# Mutations in a minibinder against a DUF4258 domain-containing protein

The target was a DUF4258 domain-containing protein from the DPANN group.

Target sequence: MRKRIKYSLHAEKRMIERGISEEQIKQILEGPDFVKSEGSKRRAEKAIDERKIRIVYIEEENYIKIVTVF

Starting minibinder sequence: QYFSKRELAFYESLLDRMDNLLEDLLERAENAPPTEATIRAFEKEIEDFAEELIEEASKSDNEEFYDVVKNQAKSDMKYMQKDVEEEFLEKLQ

Predicted structure:
Amino acid sequence: MRKRIKYSLHAEKRMIERGISEEQIKQILEGPDFVKSEGSKRRAEKAIDERKIRIVYIEEENYIKIVTVF
Amino acid sequence: QYFSKRELAFYESLLDRMDNLLEDLLERAENAPPTEATIRAFEKEIEDFAEELIEEASKSDNEEFYDVVKNQAKSDMKYMQKDVEEEFLEKLQ
């Protein structure tokens, strides 16, 4: 993935609350186990260190915006 | 803090519902006019939703649960309203 990653303030808050790192988000974007698309909105998930981590993001022309993480 | 199974399920549902609302608003923002009126309407949707969640929690006899829900909903609201504002600023160039 070559686009810049931008995080909503909400996503940053959820990352802190749920202990999810930027490294993990990048791992999901680079090689997701599953991706579902609905228009520009996408859901991706990946099992990392025995934890299933999910993200919701919007792919824009010049960047990817992370909306939330779970 | 110790919460009942119902209280824990409500809290998890609250997090999911706030996530879904922001997701919906940012997707809708793609096709919405970048006007002050639109921004205020989205911000009001967030506020009304947060207040609805707080109202639901206020019916519990557990005051600590109510305080936790209120703090979470108001905090989520603050960050989400700022996210909406930033989304529209980006579209104004």

All structures and binding effects here were predicted from computer-generated interfaces, and none was measured.

## Binder helix 1 near target His10, Arg14 and Val67

The first mutant combined L15P and A29I in binder helix 1. Leu15 had rested against target Arg14, while Ala29 had no consistent contact with the target. The predicted interface was far worse than that of the starting design. No reliable binding pose emerged. Proline lacks a backbone NH and distorts helices, which makes it the likelier cause, although the two mutations were not tested apart.

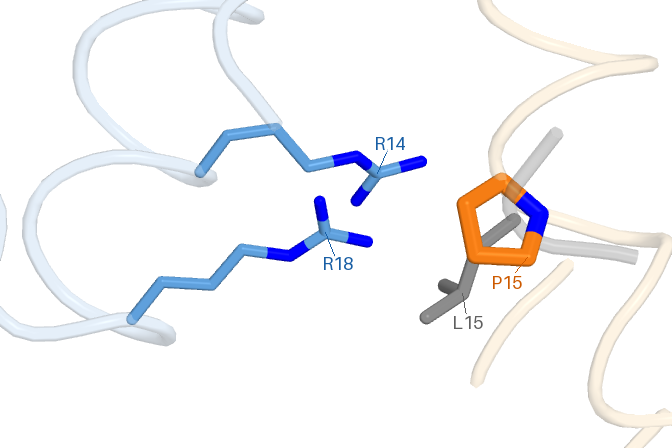
The L15P site with target Arg14 and Arg18, showing the old side chain in gray, the new one in orange and target residues in blue. Dashes in these pictures mark polar contacts in a single prediction; the discussion ignores those that don't recur across predictions.

D19E lengthened an acidic side chain in helix 1. Binder Asp19 had hydrogen-bonded to target His10 and Thr68 and formed a salt bridge with Arg14. With this mutation, predicted binding went down sharply. Glu19 kept those interactions and also lay against target His10 and Phe70, but binder Leu15, Lys82 and Glu90 lost their respective contacts with target Arg14, Leu9 and Lys6. Accommodating the extra methylene probably shifted the whole binder, so preserving the charge was not enough.

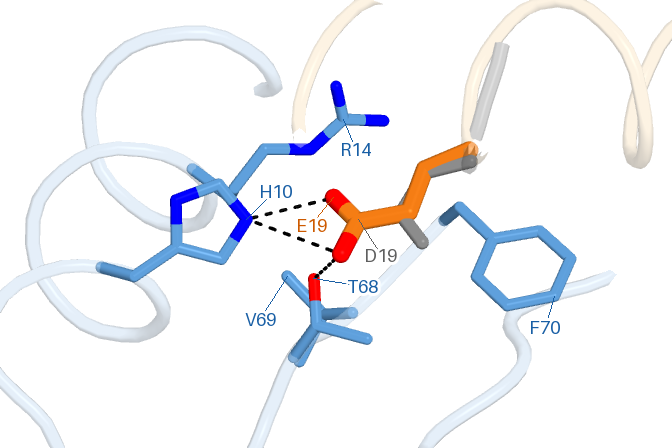
D19E with target His10, Arg14, Thr68 and Phe70, with the old binder superimposed on the new pose.

L26M replaced the helix 1 leucine that sat against Val67, in a strand of the target. The binder's predicted affinity climbed, and this mutant became the running best. Met26 touched the same valine, so no new partner accounted for the gain. An unbranched, flexible side chain may simply have fitted this hydrophobic surface more easily.

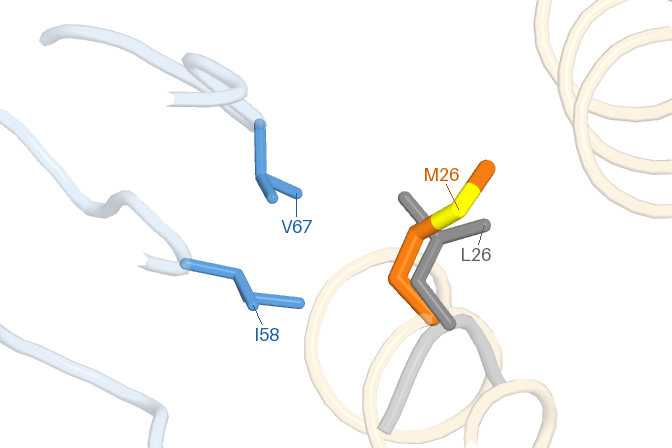
L26M with target Ile58 and Val67.

The next mutant paired L22A in helix 1 with M77A in helix 3. Binder Leu22 had contacted target His10 and Val67, whereas Met77 had no regular partner on the target. In the modelled complex, this variant bound more favorably than the running best, and both mutations were carried forward.

Ala22 touched only His10, and Ala77 stayed out of the interface. Binder Glu27 gained a hydrogen bond to target Ser40, while binder Leu15 and Glu23 lost their packing against target Arg14 and Lys41, respectively. Less bulk may have let the helices settle differently on the target, but neither alanine could be credited individually.

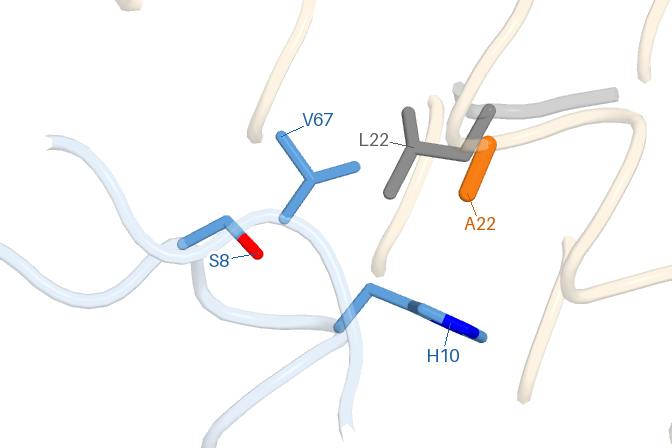
L22A with target Ser8, His10 and Val67.

## Polar contacts along binder helices 1 and 3

E30K in helix 1 was combined with D76W in helix 3. Binder Glu30 had been close to the similarly charged target Glu60. Binder Asp76 had formed salt bridges with target Lys13 and Arg14, with Glu17 nearby. By prediction, this variant looked like a much worse binder than the running best. Lys30 formed a salt bridge with Glu60 and lay against target Ile58, but Trp76 only grazed target His10. The loss of the aspartate's salt bridges probably outweighed any benefit from the new charge pair.

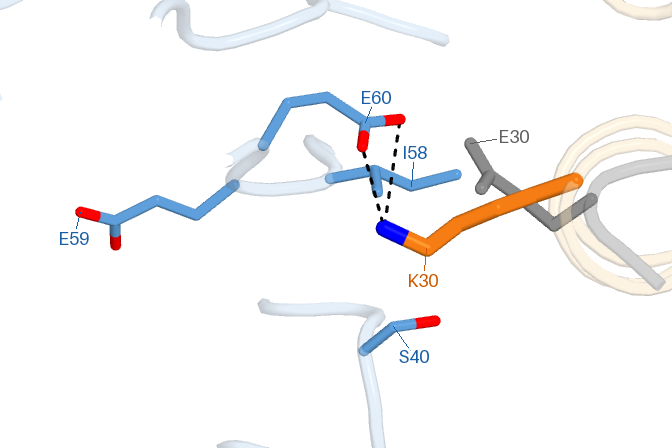
E30K with target Ser40, Ile58 and Glu60.

Another mutant carried E30Q and M80T. The first mutation neutralized the binder glutamate near target Glu60, and the second replaced a helix 3 methionine that leaned on target His10. The computed interface was far poorer than that of the running best, and the binder could not be placed with confidence. Threonine is short, β-branched and less suited to helices, so it may have failed to cover His10 as methionine did. A contribution from Gln30 could not be excluded.

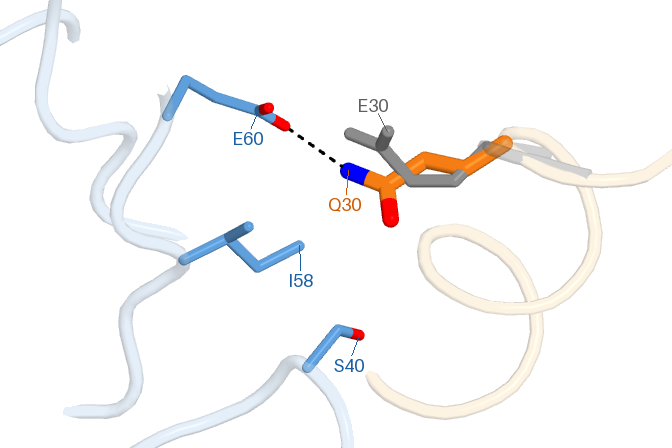
E30Q with target Ser40, Ile58 and Glu60.

D19L placed a hydrophobic side chain at binder position 19. In the running best, Asp19 hydrogen-bonded to target His10 and Thr68, formed salt bridges with both Arg14 and Arg18, and touched Phe70. Binding was predicted to fall steeply with this mutation, and no dependable pose was found. Leucine is similar in shape to aspartate but offers neither charge nor hydrogen bonds. Together with D19E, this suggested that the site needed a carboxylate on a short side chain.

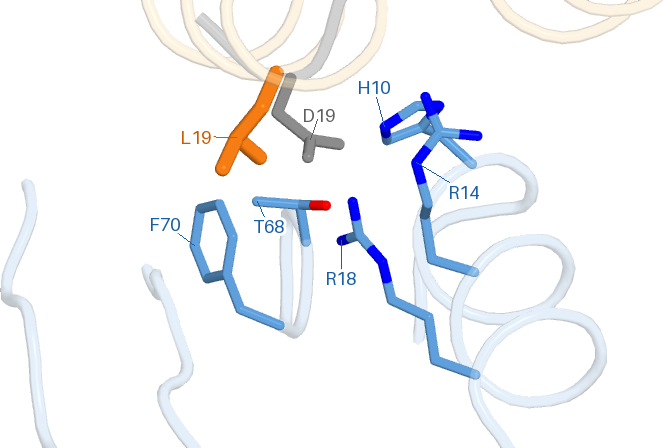
D19L superimposed on the earlier design's pose, with target His10, Arg14, Arg18, Thr68 and Phe70.

D76G removed the helix 3 side chain that paired with target Lys13 and Arg14. The binder's expected affinity dropped by a wide margin, and its position on the target became uncertain. Glycine could make neither salt bridge and may also have loosened the helix. Since D76W had removed the same carboxylate, loss of charge was the simplest explanation common to both mutants.

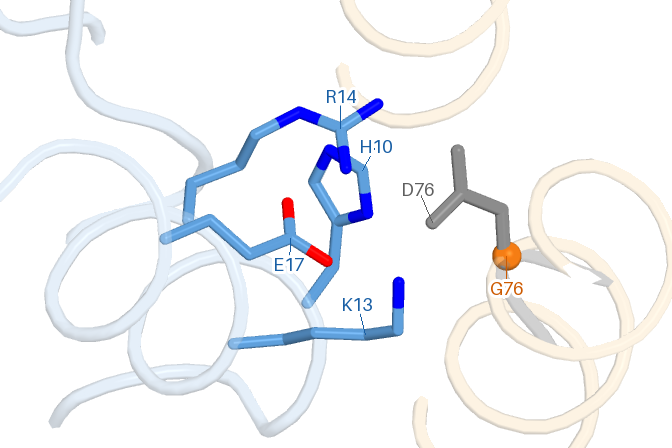
D76G superimposed on the earlier design's pose, with target His10, Lys13, Arg14 and Glu17.

D83Y introduced an aromatic ring farther along helix 3. Binder Asp83 had nestled against target Ser8 and Leu9 and hydrogen-bonded to the backbone of Leu9 and His10. In the models, this variant bound far less favorably than the running best and had no well-defined pose. Leu9 and His10 begin a target helix, where exposed backbone NH groups welcome a small, negatively charged acceptor. Tyrosine was probably too large for this capping role, and it lacked the charge.

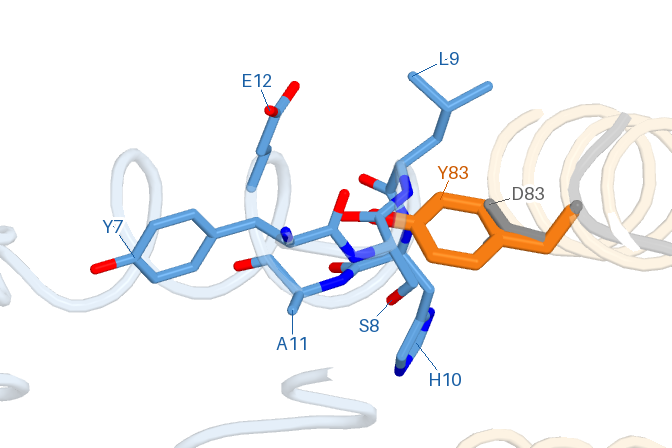
D83Y superimposed on the earlier design's pose, with target Ser8, Leu9, His10 and Ala11.

D76L and M80E changed consecutive turns of helix 3, where Asp76 had engaged target Lys13 and Arg14 and Met80 had contacted target His10. This variant looked, in the prediction, like a far weaker binder than the running best. No credible arrangement of the complex was obtained. An acid one turn away apparently could not stand in for Asp76, although placing a charge at the methionine's packing site may have carried its own cost.

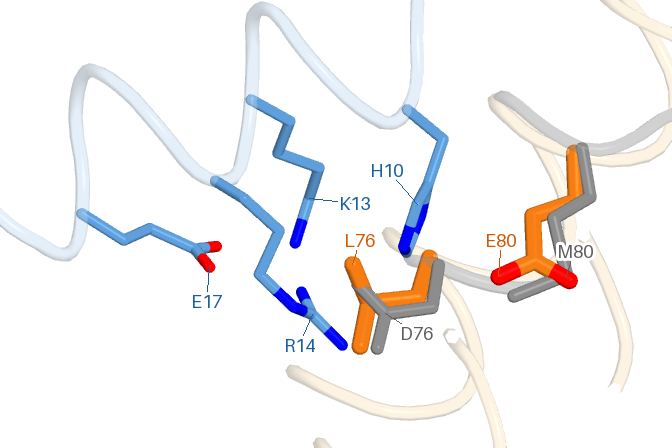
D76L and M80E superimposed on the earlier design's pose, with target His10, Lys13, Arg14 and Glu17.

## The target's strand face and the neighboring helix

E23A truncated a helix 1 glutamate that had formed salt bridges with target Lys41 and Arg43 and touched Val56. The predicted interface was about equal to that of the running best, and the mutation was not retained. Ala23 rested on Lys41. Binder Asn20 picked up a hydrogen bond to Arg43, and binder Glu27 moved against target Ser40. These salt bridges therefore appeared dispensable, perhaps because neighboring residues compensated.

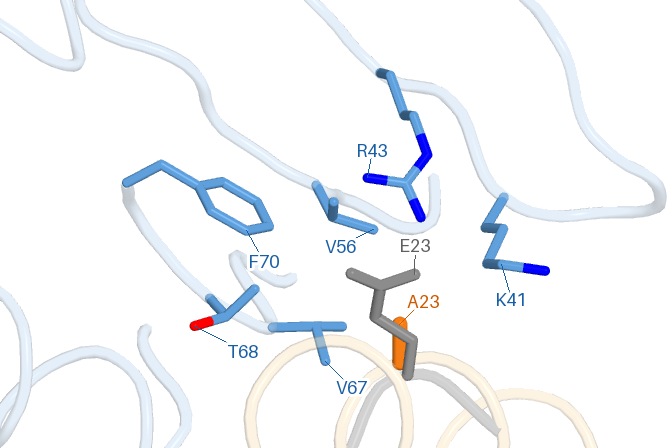
E23A with target Lys41, Arg43 and Val56.

E23D and E30A shortened two glutamates in helix 1. Binder Glu23 had reached target Lys41, Arg43 and Val56, and binder Glu30 had been near target Glu60. With both mutations applied, computed binding went down markedly, and no trustworthy pose remained. Because alanine had been tolerated at position 23, lost salt bridges alone were an unlikely cause. Aspartate may have held its charge too close to the hydrophobic Val56, or weakened the helix, but the effect of Ala30 was not separated.

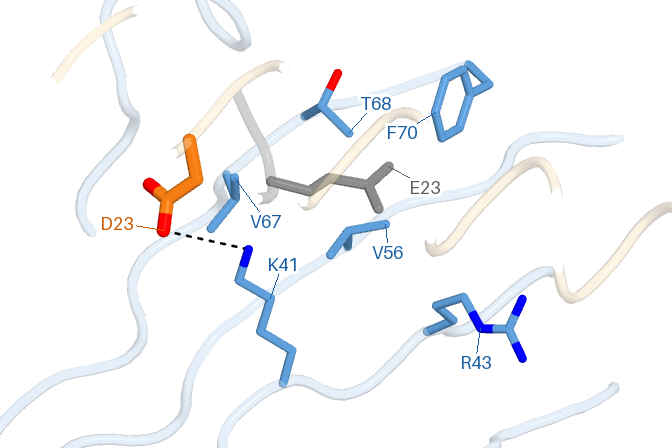
E23D with target Lys41, Arg43 and Val56.

E30F put an aromatic ring in place of the binder glutamate near target Glu60. Predicted affinity was roughly preserved, and the running best stayed unchanged. Phe30 lay across target Ser40, Ile58 and Glu60. Binder Glu27 traded its hydrogen bond to Ser40 for simple packing, binder Asn31 hydrogen-bonded to that serine instead, and binder Glu90 came near Glu60. The gains and losses may have cancelled. This tolerance also hinted that the earlier double mutants involving position 30 had suffered mainly from their other mutation.

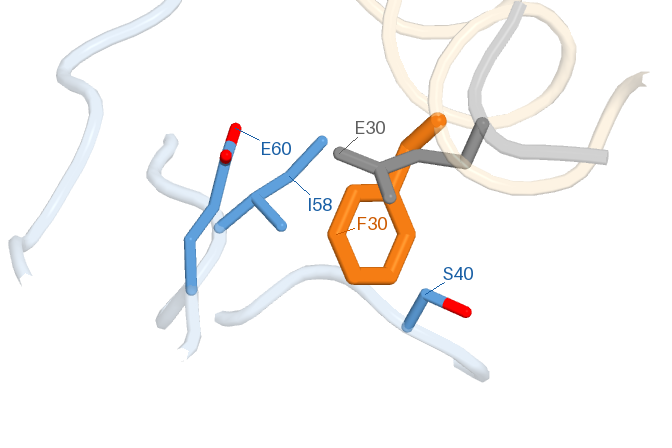
E30F with target Ser40, Ile58 and Glu60.

E23F was combined with M26K in helix 1. Glu23 had contacted target Lys41, Arg43 and Val56, and Met26 had covered target Val67. In the computed complex, this variant bound much less favorably than the running best, with no convincing pose. Lysine would bring a charge onto a hydrophobic patch close to target Lys65, while phenylalanine may have been too bulky for position 23. Either could have disrupted the interface.

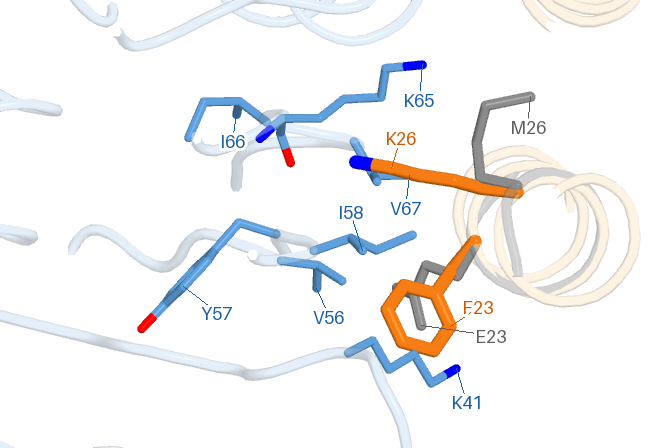
E23F and M26K superimposed on the earlier design's pose, with target Lys41, Val56, Ile58, Lys65 and Val67.

The following mutant joined E23I in helix 1 to Y79H in helix 3. Binder Glu23 had paired with target Lys41 and Arg43 beside Val56, and binder Tyr79 had rested on target Leu9 and Lys13. As modelled, this variant looked like a better binder than the running best, and both mutations were kept.

Ile23 gave up the salt bridges and fitted against target Lys41, Val56 and Thr68, while His79 retained the tyrosine's partners. A medium-sized aliphatic side chain plausibly suited the nonpolar parts of these strand residues. The gain nevertheless belonged to the pair, since neither mutation was tested alone.

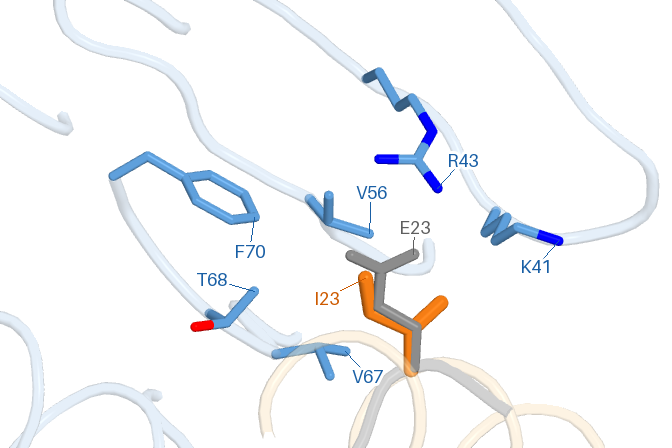
E23I with target Lys41, Arg43, Val56 and Thr68.

M26W in helix 1 was paired with Q72L in helix 3. Binder Met26 had touched target Val67, and binder Gln72 had hydrogen-bonded to target Glu17. The predicted interface was much worse than that of the running best. Trp26 reached target Ser8 as well as Val67, but Leu72 only brushed target Lys13, Arg14 and Glu17. Binder Glu27 also lost its hydrogen bond to target Ser40. The large indole may have displaced helix 1, and leucine was probably a poor match for its charged surroundings.

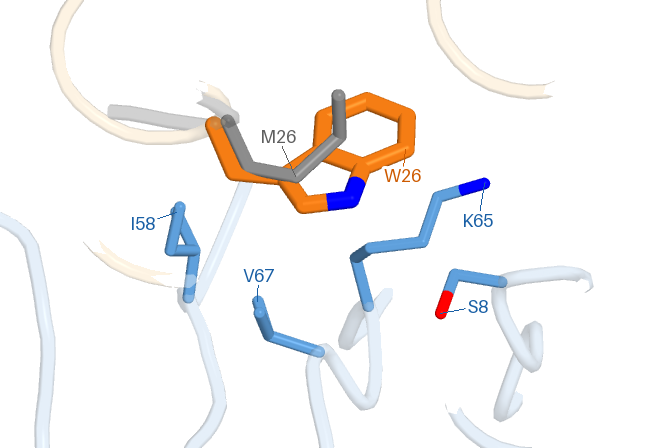
M26W with target Ser8, Ile58, Lys65 and Val67.

L15N and I23S made two helix 1 positions polar. Binder Leu15 had only marginal contact with target Arg14 and Arg18, whereas Ile23 sat against target Lys41, Val56 and Thr68. With these mutations, binding was predicted to go down, and neither was retained. Asn15 hydrogen-bonded to Arg14, and binder Gln72 gained a hydrogen bond to target Lys13, but Ser23 touched only Lys41. The new polar contacts probably did not make up for the lost packing on Val56 and Thr68.

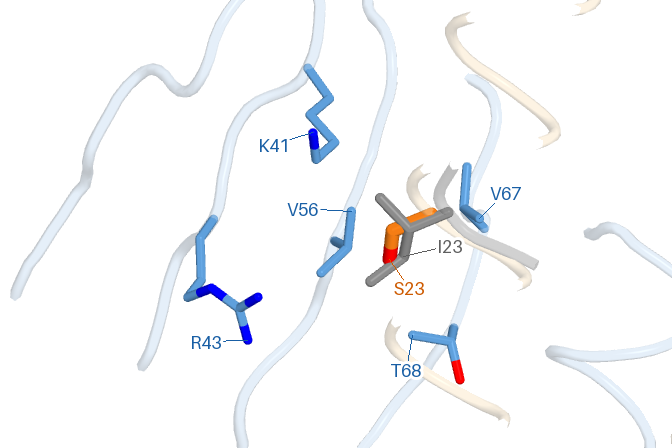
I23S with target Lys41, Arg43, Val56 and Thr68.

## The complete interface

The best design overall carried L22A, E23I, L26M, M77A and Y79H. It was predicted to bind far better than the starting design, and its interface was modelled with confidence.

Final minibinder sequence: QYFSKRELAFYESLLDRMDNLAIDLMERAENAPPTEATIRAFEKEIEDFAEELIEEASKSDNEEFYDVVKNQAKSDAKHMQKDVEEEFLEKLQ

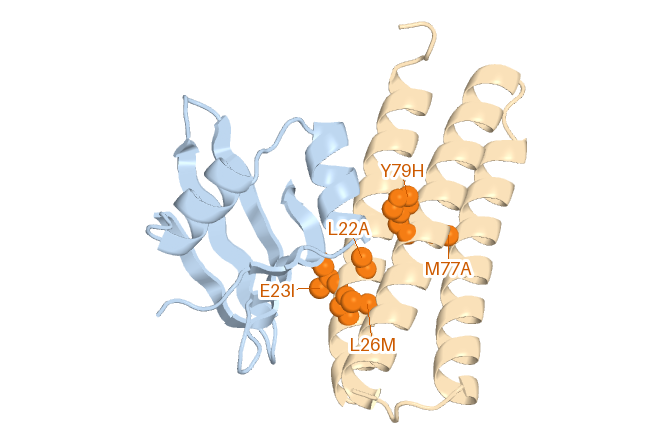
The whole final complex, with the target in pale blue, the binder in pale orange and side chains that differ from the start as orange spheres.

The predictions favored three aspartate anchors on the binder. Asp19 engaged target His10, Arg14, Arg18 and Thr68, Asp76 paired with target Lys13 and Arg14, and Asp83 capped the target backbone at Leu9 and His10. Every mutant that altered one of them had much weaker predicted binding, even with glutamate at position 19.

Against the target's strands, the models preferred moderately sized hydrophobic side chains: binder Met26 on target Val67, and binder Ile23 on target Lys41, Val56 and Thr68. The support for Ile23, like that for the small Ala22 beside target His10 and the His79 ring on target Leu9 and Lys13, came from double mutants. Binder Met80 against target His10 and binder Gln72 beside target Glu17 appeared worth keeping, although both were changed only alongside other residues. Binder position 30 accepted either glutamate or phenylalanine.

Above all, the predictions argued against lengthening or neutralizing the aspartate anchors. With less certainty, they also disfavored proline within helix 1, aspartate, serine or phenylalanine at binder position 23, and a charged or very bulky side chain at position 26.